Substitutions in a minibinder against a ribosomal RNA methyltransferase

The target was ribosomal RNA large subunit methyltransferase H from a Deltaproteobacteria bacterium.

Target sequence: MKIILLFVGKTKEKFILNGIDYYLGKLKHYVKTETRIIKPEPIKESSNSALIISQESEKIFKTVKNDGPLILLDREGKQFSSEEFSKLVHKYQKEGNRNIFFAIGGPLGVSEQLKKQAHLVISLSRLTFTHEMARLILLEQLYRAFTILRGEKYHK

Starting minibinder sequence: DDKLDETFEDIIEVFVELLMLAQKNDNNGFSKDFKDLIKALGKKNKKSLKKTLKTIKKMIKPSKGDKEESKKYKKLLKAVKKFMKLAQ

Nothing here was measured in the laboratory; all structures and effects on binding are computed predictions.

We began with I11V/E13D, which was predicted to be very harmful compared with the starting design, our initial reference. Both substitutions shortened side chains on the binder's first helix. Valine still packed against target F15, and aspartate kept the hydrogen bond to target Y22 while adding one to Y23. Further along, binder L19 lost target M133, although binder M20 and F30 gained contacts. These changes did not readily explain so large a setback.

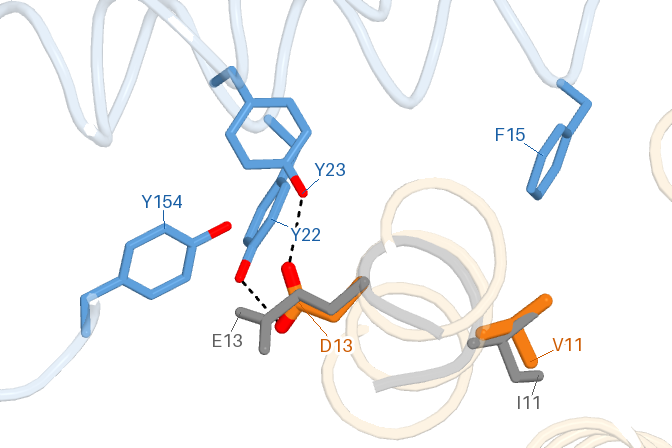
I11V and E13D near target F15, Y22 and Y23, with old side chains in gray, new ones in orange and target residues in blue. In every panel, a dashed line is a polar contact in that particular model; only those that persist from model to model count as bonds in the text.

With F8G/K24R, the modelled interface deteriorated sharply, and the binder could no longer be placed with confidence. Binder F8 had rested against target F15 and N18, whereas K24 only grazed target L127. Glycine removes the whole side chain and tends to loosen a helix, which made it the likelier cause, though the two substitutions were not separated.

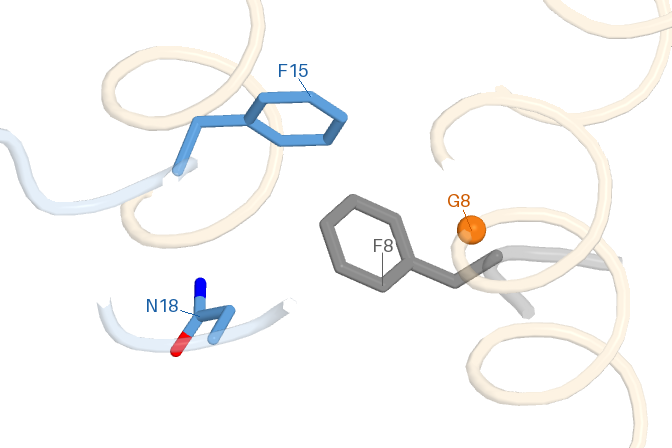
F8G beside target F15 and N18, overlaid on the reference pose.

F8H/E9V was also predicted to be very harmful, leaving the binding position uncertain. Histidine kept a ring at binder position 8, but a smaller, more polar one that may have suited target F15 less well. Next door, binder E9 had lain against target Y22, and valine is both shorter and less comfortable in a helix. Either could have contributed.

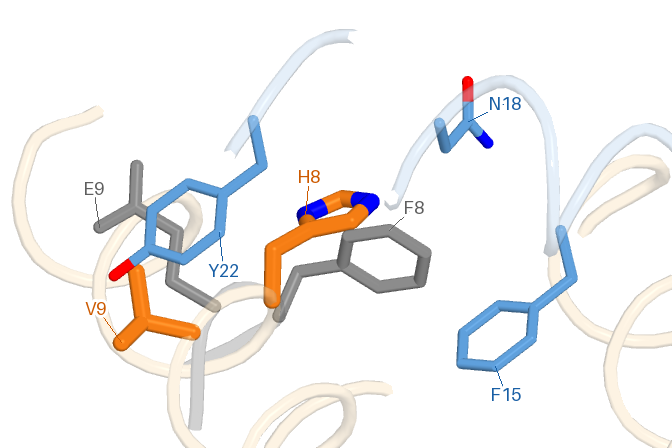
F8H and E9V with target F15, N18 and Y22, superimposed on the reference pose.

On the binder's second helix, F34Y/G42E made the modelled interface deteriorate badly, with no reliable arrangement of the two chains. Binder F34 had only brushed target M133, and G42 had sat just within reach of target K14 and F15. Tyrosine brought a hydroxyl toward a greasy surface, while glutamate put bulk and charge where there had been no side chain. Crowding or poorly accommodated polar groups were plausible explanations.

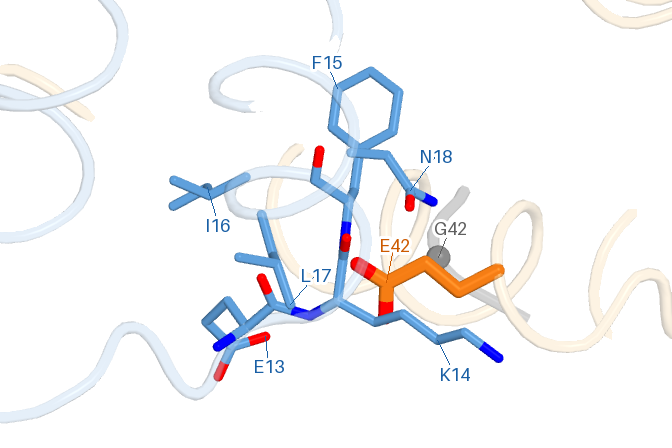
G42E near target E13, K14, F15 and N18, laid onto the reference pose.

The next design, K39E/L41M, was predicted to be strongly harmful and gave no trustworthy complex. Binder K39 had been at the fringe of target E13, so reversing its charge may have introduced repulsion. Binder L41 had packed against target F15, and methionine offered a more flexible, differently shaped partner for that ring.

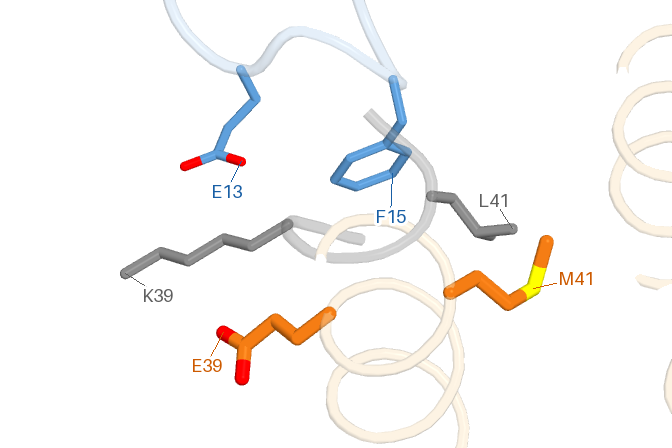
K39E and L41M alongside target E13 and F15.

With A22L/Q23A/I38A, the modelled interface improved. Binder position 22, on the first helix, still only skimmed target L127. Binder Q23 had packed against target S125, L127 and F129, and alanine retained just L127. On the second helix, shrinking I38 exchanged target E13 and F15 for I16, while binder L19 lost target M133. The contacts did not account for the gain, though smaller side chains might have let the helices settle more comfortably. This design became the reference, with all three substitutions carried forward.

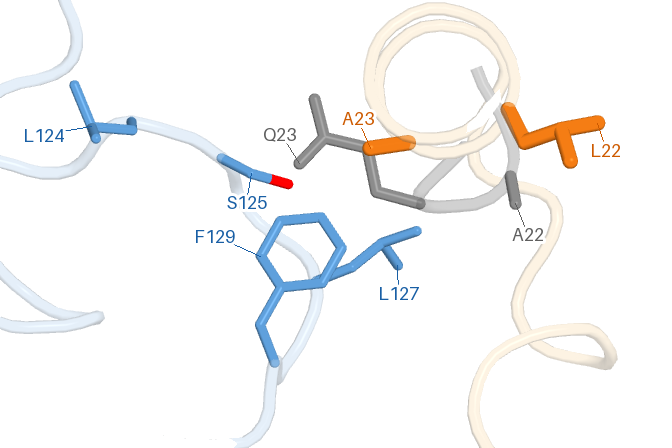
A22L and Q23A with target L124, S125, L127 and F129.

Adding D26Q/L49M was predicted to be helpful. Binder position 26, in a loop, made only glancing contact with target L127 before and after, and position 49, on the third helix, had no lasting contact with the target. Removing a charge near a hydrophobic residue or adjusting the binder's own packing might have mattered, but no new contact showed why. Both substitutions joined the reference.

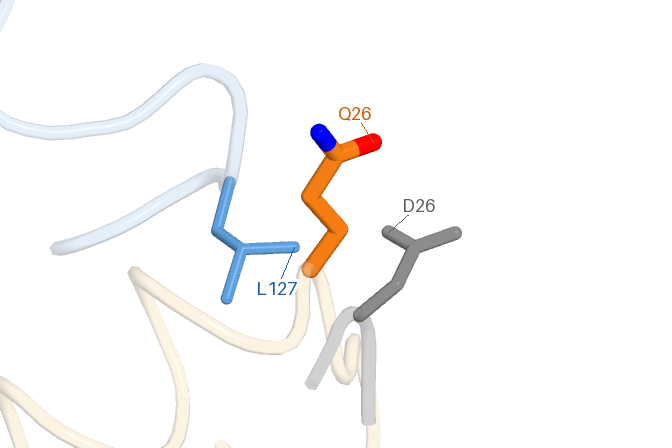
D26Q next to target L127.

The modelled interface improved again with V14A/F34L. Binder position 14 stayed clear of the target, although alanine generally favors a helix more than valine does. At binder position 34, phenylalanine had scarcely reached target M133, whereas leucine packed against F129. Binder K39 meanwhile lost a backbone hydrogen bond with target E13. A better hydrophobic fit and a steadier helix were both reasonable interpretations, and the pair was carried into the new reference.

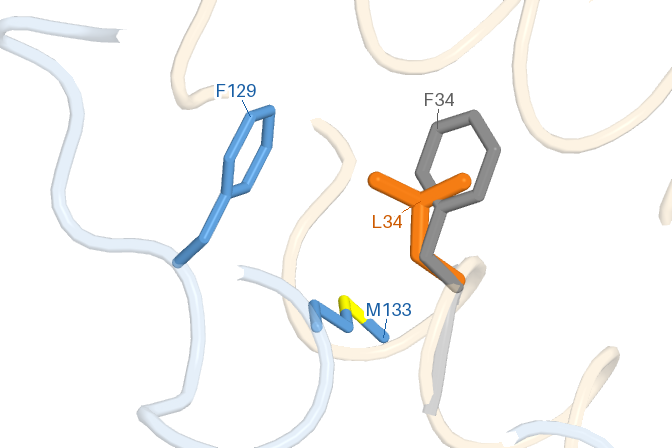
F34L beside target F129 and M133.

M20L/K35Q was predicted to be harmless, but offered no advantage. On the first helix, binder M20 had reached target I137 and Q141, and the shorter leucine held only Q141. On the second, glutamine packed against target T130 as lysine had, suggesting that this contact did not require a positive charge. Binder A23 gained target S125, and A38, which by now touched target E13, lost it. The reference stayed as it was.

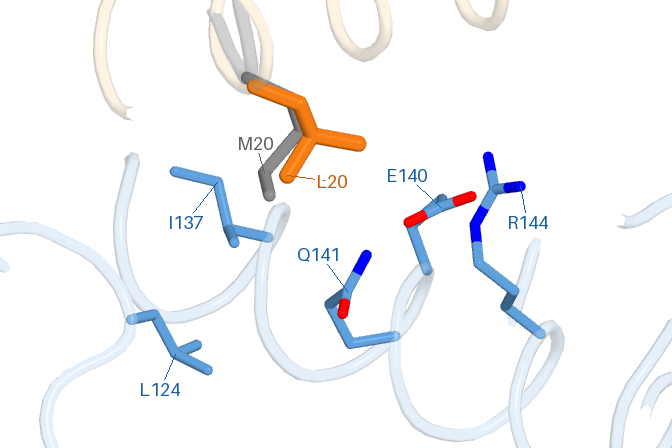
M20L among target L124, I137, E140, Q141 and R144.

Pairing the same leucine with a different substitution, in M20L/S31M, left the modelled interface about as good as the reference. Binder L20 now only brushed target I137, E140, Q141 and R144. Binder S31 had been at the edge of target T128, and methionine reached over to pack on F129. Elsewhere, binder L19 lost target M133, and A38 lost target E13 and F15. Gains and losses may have cancelled, and neither substitution was kept.

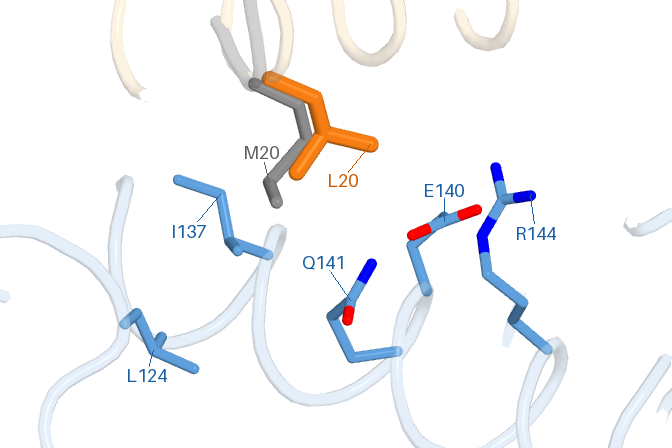
M20L with target I137 and Q141 and the neighboring L124, E140 and R144.

L41A/S70T was likewise predicted to be harmless. Even alanine at binder position 41 still packed against target F15, so leucine's full bulk seemed dispensable. Binder position 70, on the fourth helix, stayed away from the target, and A38 lost its contact with target E13. With no overall gain, we kept the reference.

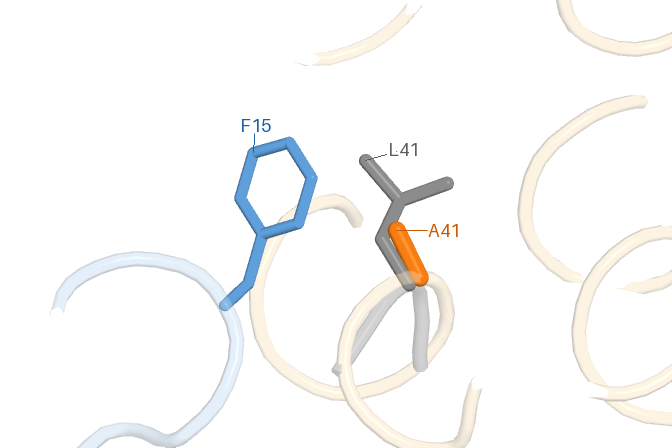
L41A next to target F15.

With F15L/L19W/L41V, the modelled interface deteriorated severely, and no dependable placement remained. Binder F15 had packed against target F15 and L136, binder L19 against target F129, M133 and I137, and binder L41 against target F15. All three replacements were hydrophobic, so shape was the more likely problem. Leucine may have left a gap at position 15, or tryptophan may have overfilled the space at 19, but the design could not distinguish these from an effect of valine.

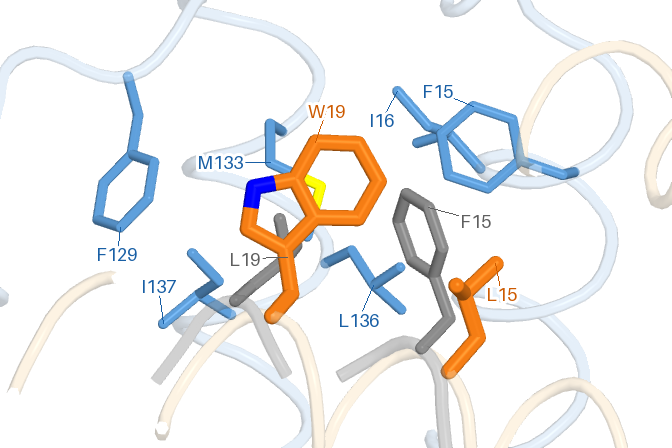
F15L and L19W with target F15, I16, F129, M133, L136 and I137.

F8K/Q26M was predicted to be very harmful, again leaving the binder's position unresolved. Binder Q26 had no persistent target contact in the reference, while F8 still lay against target F15 and N18. Suspicion therefore fell mainly on exchanging a flat, hydrophobic ring for a flexible, charged lysine, in keeping with the earlier designs that replaced F8.

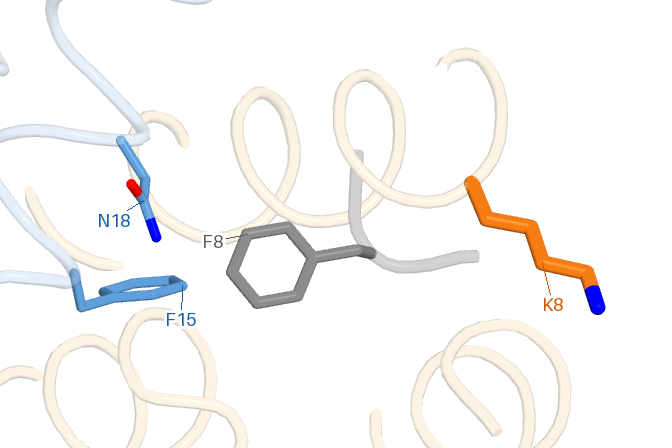
F8K near target F15 and N18, overlaid on the reference pose.

For I11V/Y73F/A87L, the prediction was harmless, and the reference did not change. Valine at binder position 11 preserved the packing on target F15. Binder positions 73, on the fourth helix, and 87, near the chain's end, made no steady target contact, while L19 lost target M133 and A38 lost target E13. The tolerance of I11V here pointed toward E13D as the trouble in the first design, although the surrounding sequence differed.

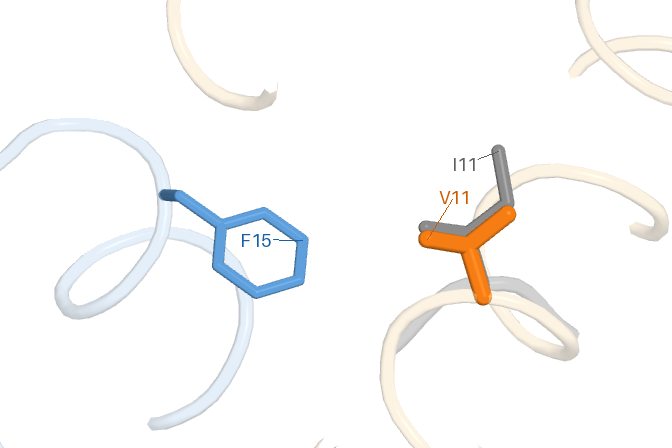
I11V beside target F15.

L19V/G42F caused a large deterioration of the modelled interface. Valine at binder position 19 kept target F129 and M133 but no longer reached I137. Where binder G42 had barely met the target, phenylalanine packed against target F15, G19 and L136, and the binder shifted. Binder F30 gained target F129, but F8 and I11 came off target F15, and binder E13 lost its packing on target Y22. The new ring may have made its contacts by displacing the first helix.

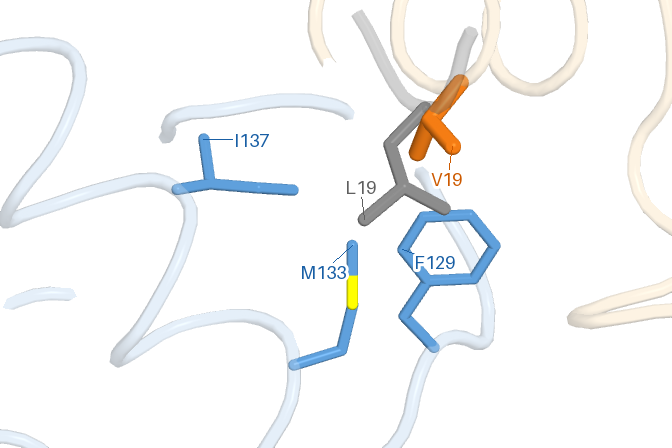
L19V with target F129, M133 and I137.

F8M/K35M was predicted to be harmful, though less drastically, and was not retained. Methionine at binder position 8 held target F15 but lost N18. At binder position 35, methionine kept target T130 and added M133, while binder K39 gained target E13 and A38 lost it. A hydrophobic chain appeared to replace the F8 ring only in part, although K35M could have shared responsibility.

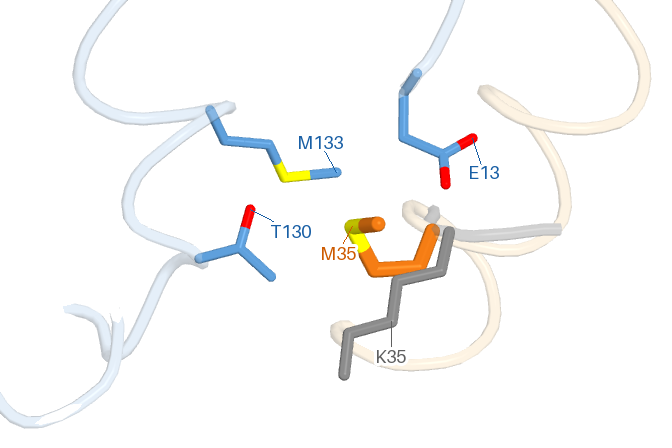
K35M with target E13, T130 and M133.

The best design overall was therefore the reference reached with V14A/F34L. It carried V14A/A22L/Q23A/D26Q/F34L/I38A/L49M, was predicted to be far better than the start, and had a confidently modelled interface.

Final minibinder sequence: DDKLDETFEDIIEAFVELLMLLAKNQNNGFSKDLKDLAKALGKKNKKSMKKTLKTIKKMIKPSKGDKEESKKYKKLLKAVKKFMKLAQ

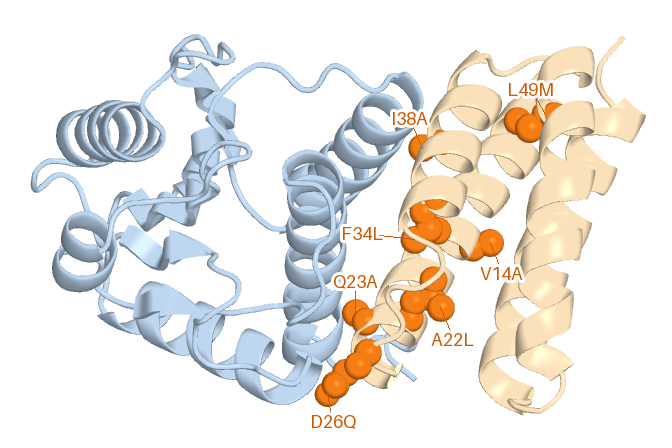
The whole final complex, with the target in pale blue, the binder in pale orange and side chains that differ from the start as orange spheres.

So what did this target want from a binder? Because substitutions always came in groups, the preferences at single positions remained inferences. The predictions favored a hydrophobic cluster around target F15, built from binder F8, I11, I12, F15, A38 and L41. Phenylalanine was the preferred residue at position 8 and worth preserving at 15, while 11 tolerated valine and 41 alanine. Along the first helix, binder E9 and I12 packed against target Y22, with binder E13 supplying a hydrogen bond, and V16 covered target Y23, L136 and E140.

At the patch formed by target F129, M133 and I137, the predictions favored medium-sized hydrophobic side chains, with leucine at binder positions 19 and 34. Binder M20 and K35 completed the edge, where leucine and glutamine, respectively, were tolerated. Small residues suited binder positions 23, 38 and 42. The changes to avoid, on these predictions, were removing the F8 ring, shortening binder E13, resizing L19, putting an acid at 39 near target E13, and adding bulk or charge at G42.